# Fitting a nanobody to a glutaredoxin-related protein

Acidic side chains and exposed backbone are comfortable in water, and a binder that covers them has to make up for the hydrogen bonds it displaces. Nonpolar patches ask for something else: a close match in shape. Our site, on a glutaredoxin-related protein from Peptostreptococcus, mixes both kinds of surface across its helices and loops.

The target sequence: MKKLYGSYLCPDCLPAIEFLENNNIDFEFVNITDSISSLKEFLYLRDNEAAFDNIKKENFVGIPCLVDNGKIYFQEEILNNEL

The starting nanobody (VHH): EVQLVESGGGVVQPGGSLRLSCAASGFTYENYVDHWVRQAPGKGPEWVSSIYSPGGFTLYADSVKGRFTISRDNSKNTLYLQMNSLRPEDTALYYCARTSAGFGGFDIDDVWRYYSSQGTLVTVSS

This is the structural model for those sequences.
Amino acid sequence: MKKLYGSYLCPDCLPAIEFLENNNIDFEFVNITDSISSLKEFLYLRDNEAAFDNIKKENFVGIPCLVDNGKIYFQEEILNNEL
Amino acid sequence: EVQLVESGGGVVQPGGSLRLSCAASGFTYENYVDHWVRQAPGKGPEWVSSIYSPGGFTLYADSVKGRFTISRDNSKNTLYLQMNSLRPEDTALYYCARTSAGFGGFDIDDVWRYYSSQGTLVTVSS
Repeated sequence: MKKLYGSYLCPDCLPAIEFLENNNIDFEFVNITDSISSLKEFLYLRDNEAAFDNIKKENFVGIPCLVDNGKIYFQEEILNNEL
Repeated sequence: EVQLVESGGGVVQPGGSLRLSCAASGFTYENYVDHWVRQAPGKGPEWVSSIYSPGGFTLYADSVKGRFTISRDNSKNTLYLQMNSLRPEDTALYYCARTSAGFGGFDIDDVWRYYSSQGTLVTVSS
């Protein structure tokens, strides 16, 4: 099951959610601003994956972030259907 | 160092229409979002609408859905806001802003940090 980490407070996440839904791609939405548990799940990922190194340096959150079979996709890859 | 200049504001009666423009010049991101933000007298700033480049995905505040339309003419590097069915509560100074896209660099509640310094005034009154 694909997991999409995101938040409805983050505009970058909205096109990704719409794209996945319109293309009937199954995913679990992990809303990182909905609970501490969801936030900690994302932070564990963000703090342990090198893909986030520059994102953290730029003071970006790193969402939307789709995880599928250990691979990480950000908004550009999602919208270009590089899944 | 993108520069954004708003125009098109004015005085209009309730139910009227206006089209705001925002001309962009200078360097910009490959992937970006243009935003409209407004600030009513004596109130905090309020996000209104956004449009992504590329792709043209649009977002609207609930208060303006169905009445306002955001658009962009890339050949003129110009952002627009078509405002229809205007109400007195739409009275505000309107600003445009541009942010980078794709990694959660801002949230909707913080878009006001990116607006230009001047804005264009819209007054809706009978």

Every structure and binding effect here is a computer prediction rather than a measurement. Residues are numbered sequentially along each chain, without an antibody numbering scheme. Each mutant is made from and compared with the incumbent, the best design so far, which at first is the starting nanobody.

## 1. G104R

The binder's G104, in the long CDR3 loop, uses its backbone to hydrogen-bond with target D12 and with the backbone of target V61 and I63. The G104R change is predicted to hurt binding, so the incumbent stays.

The mutant has no reliably modelled position on the target. Glycine lets two backbones come very close, and arginine is probably too bulky for that approach.

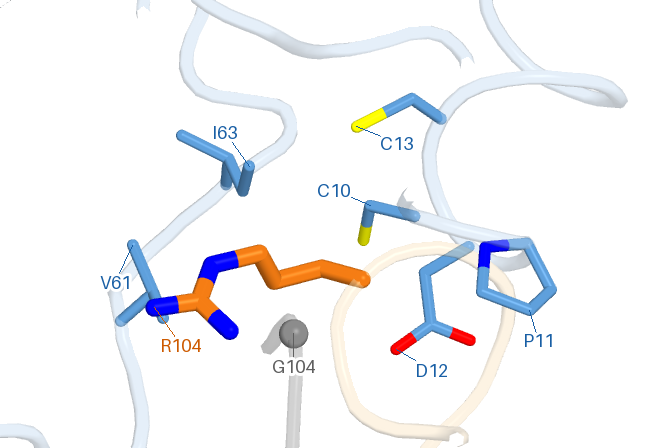
G104R overlaid on the incumbent's pose, with the old residue in gray, the new side chain in orange and target residues, including D12, V61 and I63, in blue. In every panel, a dashed line is a polar contact in that particular model; the text goes by what most predictions agree on, which may be fewer bonds.

## 2. F57L/G104H

Binder F57 lies against L14, P15 and E18 on a target helix, while G104 makes the backbone bonds just described. In the predictions, F57L/G104H appears to impair binding, and neither change is kept.

No dependable complex emerges. Leucine may cover less of the helix and histidine may crowd the loop, but this pair cannot separate the two effects.

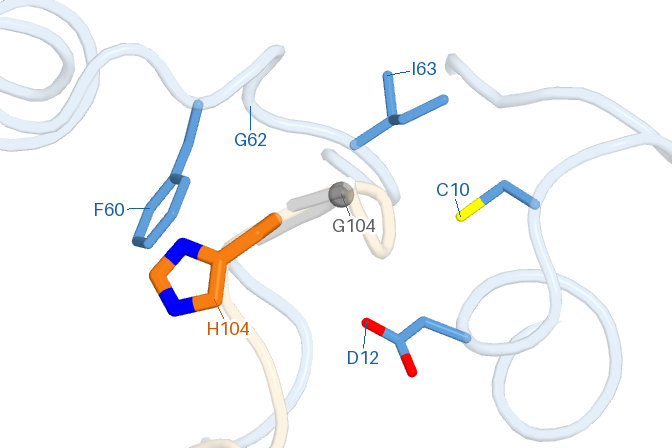
The G104H change, with target C10, D12, F60, G62 and I63.

## 3. E30S/P54V

Neither E30 nor P54 of the binder keeps up a consistent contact with the target. With E30S/P54V, predicted binding goes up, and this mutant becomes the incumbent.

V54 now rests against target E76 and L79, S30 grazes E76, and binder N31 gains a hydrogen bond to target Q75. Valine plausibly supplies useful nonpolar surface, while removing a glutamate may ease repulsion from E76. Either change, or both, could be responsible.

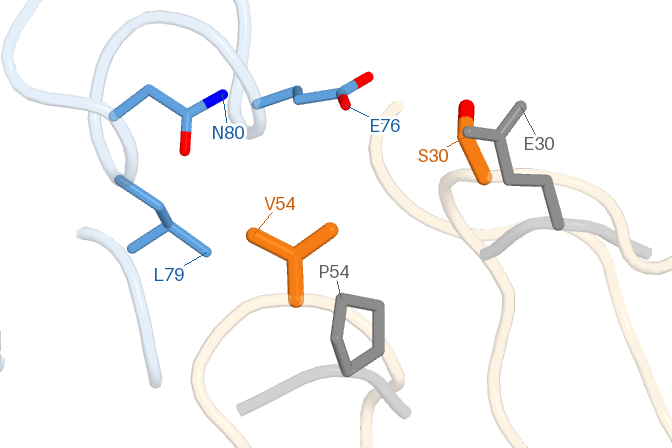
E30S and P54V, with target E76, L79 and N80.

## 4. G102N

Binder G102 hydrogen-bonds to target D12 through its backbone. The G102N change seems to hurt computed binding badly, and glycine stays.

The mutant cannot be placed with confidence. Asparagine offers hydrogen-bonding groups of its own, but the loop may need glycine's small size or flexibility to present its backbone to the aspartate.

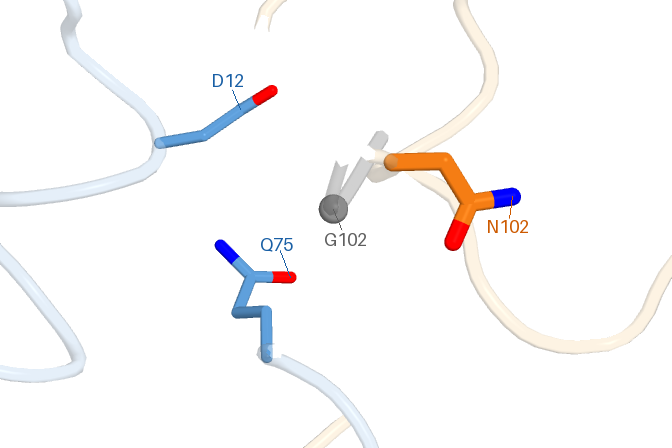
G102N, with target D12 and Q75.

## 5. V54L/F57K

Binder V54 touches target E76 and L79, and binder F57 covers target L14, P15 and E18. V54L/F57K is predicted to impair binding severely and is dropped.

The modelled arrangement is too uncertain to give contacts. Lysine could in principle pair with target E18, but it is a poor substitute for a broad ring over leucine and proline. The larger side chain at 54 may contribute too.

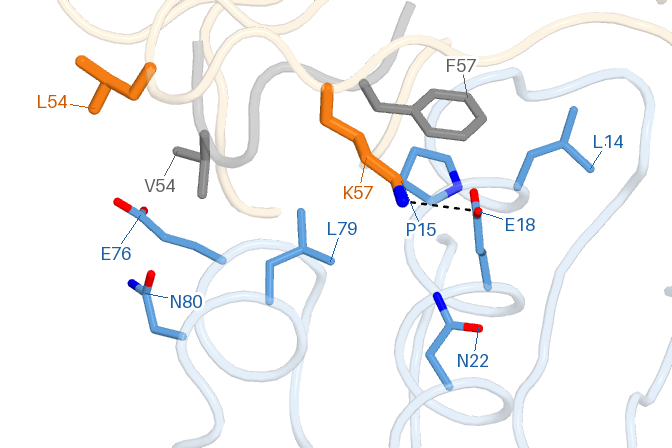
V54L and F57K, with target residues including L14, P15, E18, E76 and L79.

## 6. S30K

Binder S30 only brushes target E76. With S30K, predicted binding stays about where it was, so the incumbent keeps its serine.

K30 also just skims E76, forming no salt bridge, and binder V54 loses its contact with that glutamate. An opposite charge nearby seems to buy little, perhaps because the lysine remains mostly in water.

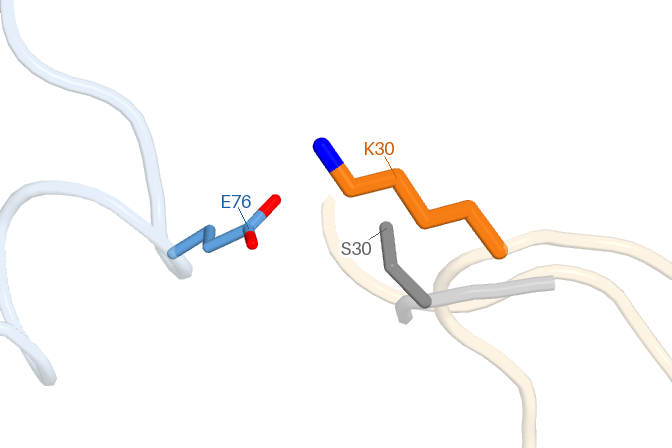
S30K, with target E76.

## 7. G104H

Histidine now arrives alone at binder G104, whose backbone bonds to target D12, V61 and I63. The G104H change is predicted to hurt binding a great deal and is discarded.

There is no trustworthy pose to inspect, but histidine evidently does damage without any change at 57. As with arginine, lack of room is the likely reason.

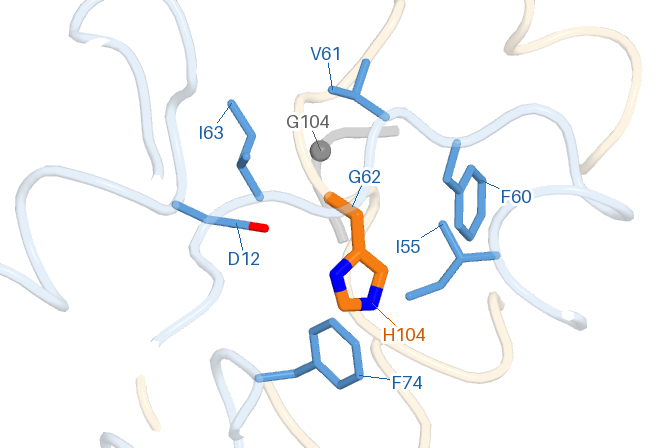
G104H, with target residues including D12, V61, G62, I63 and F74.

## 8. F103P

Binder F103 nestles against target I55, F60 and F74, while its backbone bonds to target D12 and the backbone of V61 and G62. F103P appears to impair modelled binding sharply, so phenylalanine remains.

The mutant finds no convincing placement. Proline removes the aromatic ring, lacks a backbone NH and restricts the loop's shape, so it could disrupt packing and hydrogen bonding together.

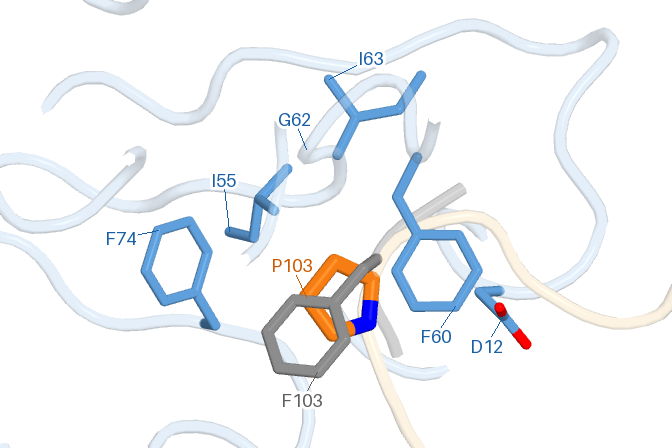
F103P, with target residues including D12, I55, F60 and F74.

## 9. Y52R

Binder Y52 hydrogen-bonds to target D12 and to the backbone of P11 and D12, and it leans on D12 and P15. With Y52R, expected binding goes far down, and the incumbent holds.

Arginine's contacts cannot be read with any certainty. Although its charge complements aspartate, it probably cannot reproduce the fit of a rigid ring carrying a precisely placed hydroxyl.

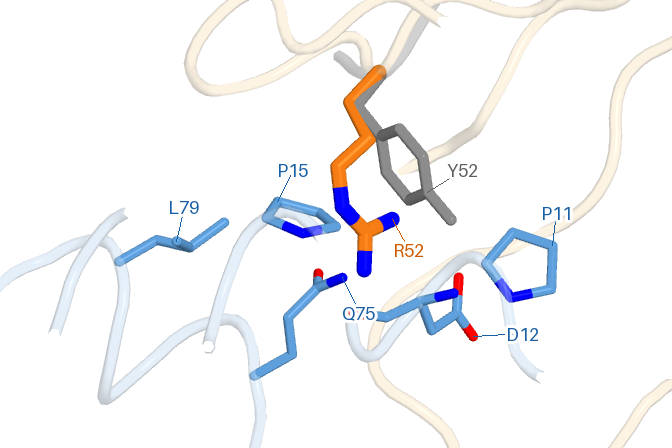
Y52R overlaid on the incumbent's pose, with target residues including P11, D12 and P15.

## 10. A101R/G102K

Binder A101 makes glancing contact with target D12, the aspartate that G102's backbone bonds to. The A101R/G102K pair seems to hurt predicted binding greatly and is left behind.

No well-defined complex results. Losing G102 could be enough, given the asparagine mutant, though the arginine's share is unknown. Adding positive charge near D12 does not appear to compensate.

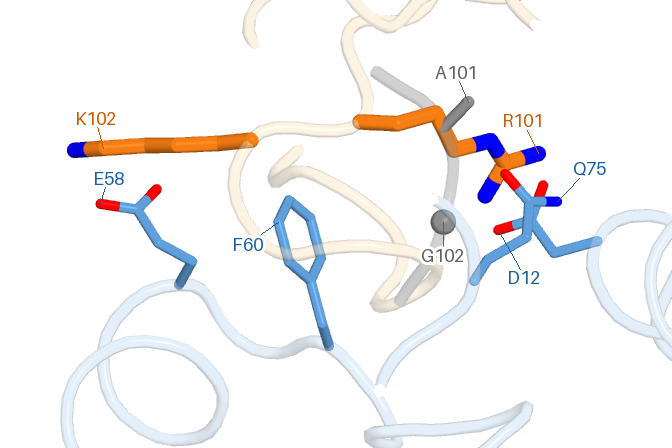
A101R and G102K overlaid on the incumbent's pose, with target D12, E58, F60 and Q75.

## 11. V54I

Binder V54 sits against target E76 and L79. V54I is predicted to improve binding and joins the incumbent.

I54 touches the same residues, so the contacts alone do not explain the gain. Isoleucine keeps valine's branching near the backbone and adds a carbon, which may fill the space more snugly.

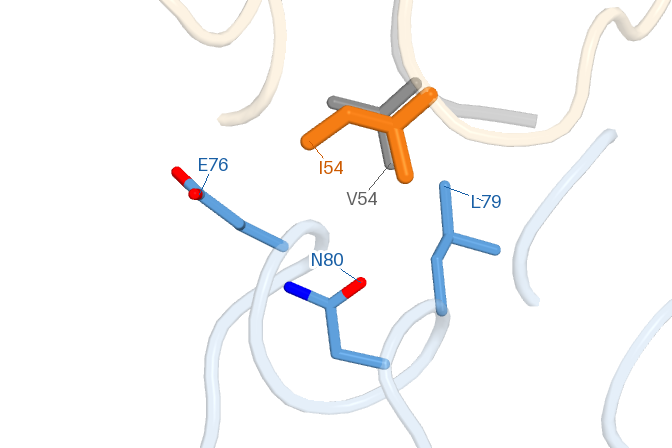
V54I, with target E76, L79 and N80.

## 12. F57N/F106K

Binder F57 lies across target L14, P15 and E18, and binder F106 rests on target P11. With F57N/F106K, computed binding drops steeply, and both phenylalanines stay.

The mutant's position is unresolved. Aromatic rings tend to stack well against proline, and these polar replacements probably give up that packing, though we cannot tell which costs more.

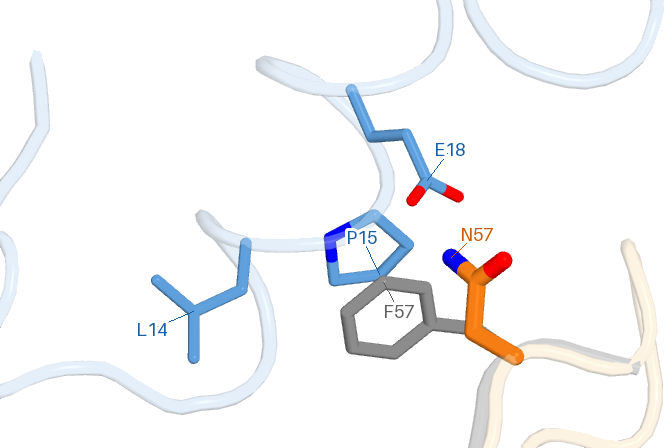
F57N overlaid on the incumbent's pose, with target L14, P15 and E18.

## 13. I108L

In the incumbent, binder I108 makes nonpolar contact with target P11. The I108L change seems to help predicted binding and is carried forward.

L108 touches the same proline, and no new contact accounts for the result. Moving the branch point farther from the backbone may let the side chain or its loop settle more comfortably.

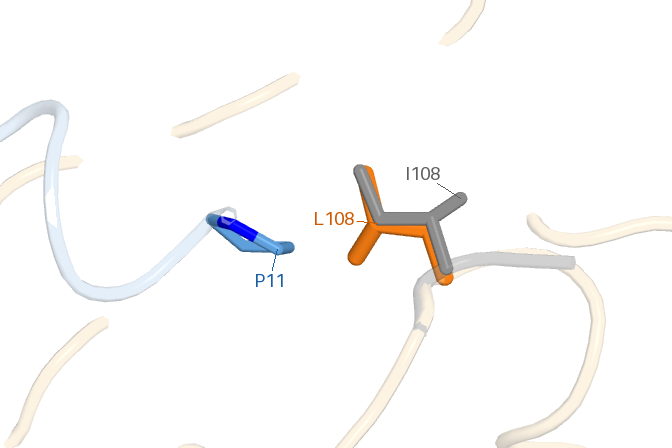
I108L, with target P11.

## 14. F57I/L108P

Binder F57 spans target L14, P15 and E18, while binder L108 meets target P11. F57I/L108P appears to impair computed binding heavily and is rejected.

I57 reaches only P15, and P108 has no lasting contact. Binder G104 also loses its backbone bond to target V61. Binder S30 gains a hydrogen bond to target E76 and binder Y52 gains contact with P11, but these are apparently not enough. Thinner coverage of the helix and a loop distorted by proline are both plausible causes.

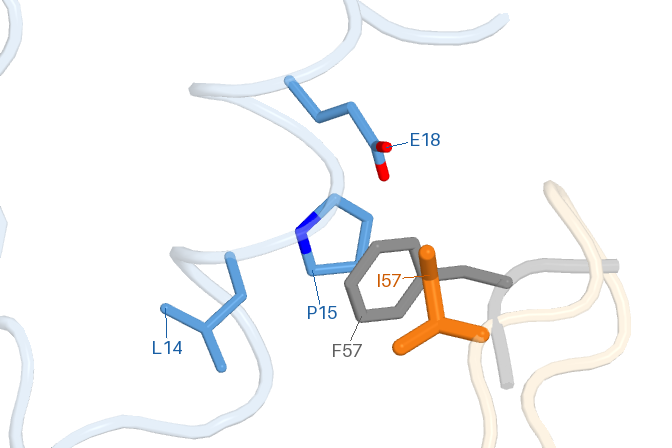
The F57I change, with target L14, P15 and E18.

## 15. F57N/G104I

This mutant alters both the binder's ring over target L14, P15 and E18 and its glycine bonded to target D12, V61 and I63. With F57N/G104I, predicted binding falls a long way, leaving the incumbent in place.

No credible pose is available. Crowding by isoleucine would fit the other results at 104, and losing the ring at 57 may add to the cost.

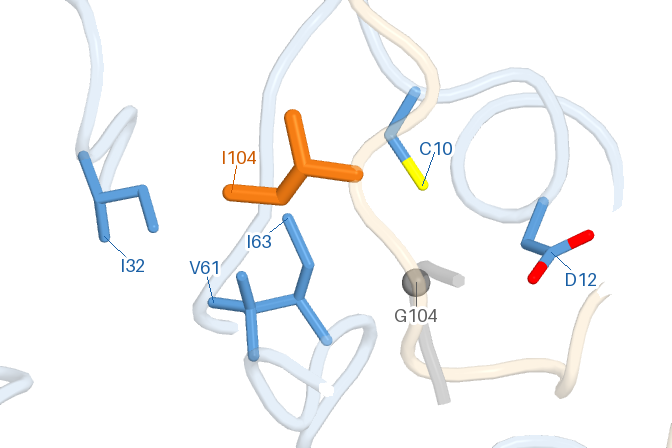
The G104I change, with target residues including C10, D12, V61 and I63.

## 16. S100K

Binder S100 has only a light contact with target F60. The S100K change is predicted to help binding, making this mutant the incumbent.

K100 forms a salt bridge with target E58 and lies against F60. Lysine likely suits the spot because its hydrocarbon stretch can cover the ring while its charged tip reaches the glutamate.

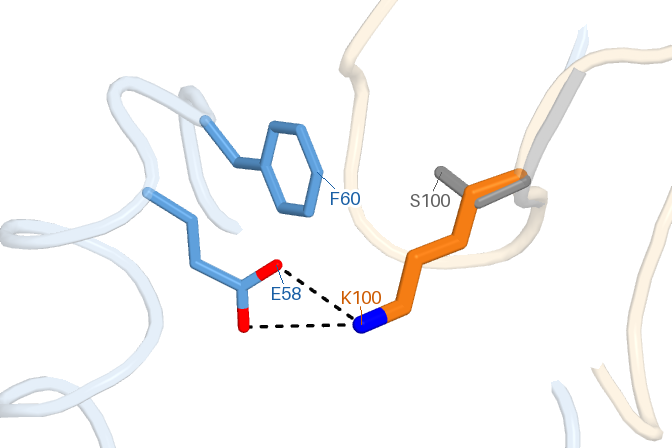
S100K, with target E58 and F60.

## 17. F57V/K100R

Binder F57 contacts target L14, P15 and E18, and binder K100 engages target E58 and F60. F57V/K100R appears to impair modelled binding, and neither change is adopted.

V57 retains only P15. R100 still lies against F60 but lacks the salt bridge, despite having the same charge as lysine. Either loss could explain the decline.

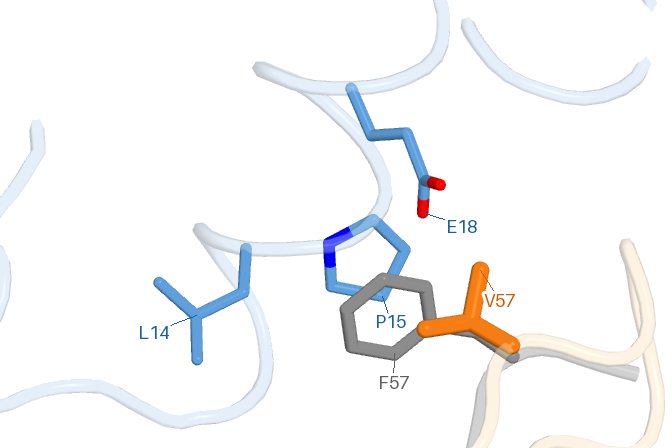
The F57V change, with target L14, P15 and E18.

## The best design and what this target wants

The top-ranked design carries E30S/P54I/S100K/I108L. Its interface is confidently modelled, and it is predicted to bind far better than the starting nanobody.

Its sequence: EVQLVESGGGVVQPGGSLRLSCAASGFTYSNYVDHWVRQAPGKGPEWVSSIYSIGGFTLYADSVKGRFTISRDNSKNTLYLQMNSLRPEDTALYYCARTKAGFGGFDLDDVWRYYSSQGTLVTVSS

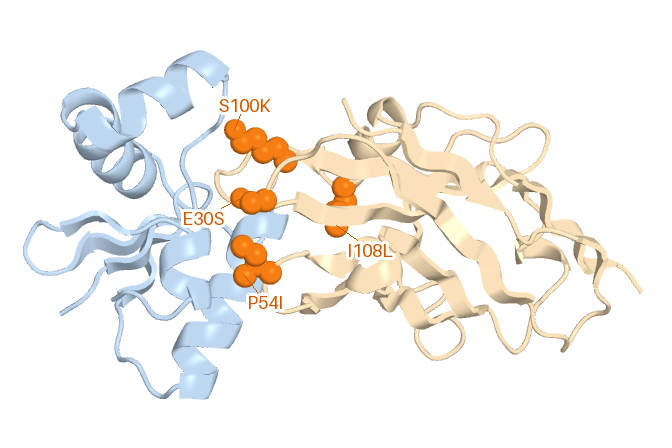
The whole final complex, with the target in pale blue, the binder in pale orange and the side chains that differ from the start as orange spheres.

The predictions favor a binder whose CDR3 backbone bonds directly to target D12 and to the target backbone from V61 to I63. That means glycine at binder positions 102 and 104, with F103 between them covering target I55, F60 and F74. Binder Y52 adds a ring and further hydrogen bonds at D12.

Around this core, they favor well-fitted nonpolar side chains: binder F57 over target L14 and P15, binder F106 and L108 on target P11, and binder I54 against target E76 and L79. The case for F57 and F106 is less direct, since neither is changed alone. Among the polar contacts, lysine at binder position 100 pairs with target E58, and binder N31 bonds to target Q75. Binder position 30 takes serine or lysine about equally well.

The predictions argue against adding side chains at 102 or 104, putting proline in the contacting part of CDR3, and trading the interface's aromatic rings for smaller or polar groups. Positive charge is expected to help where it reaches an acidic partner while leaving the existing packing and backbone bonds intact.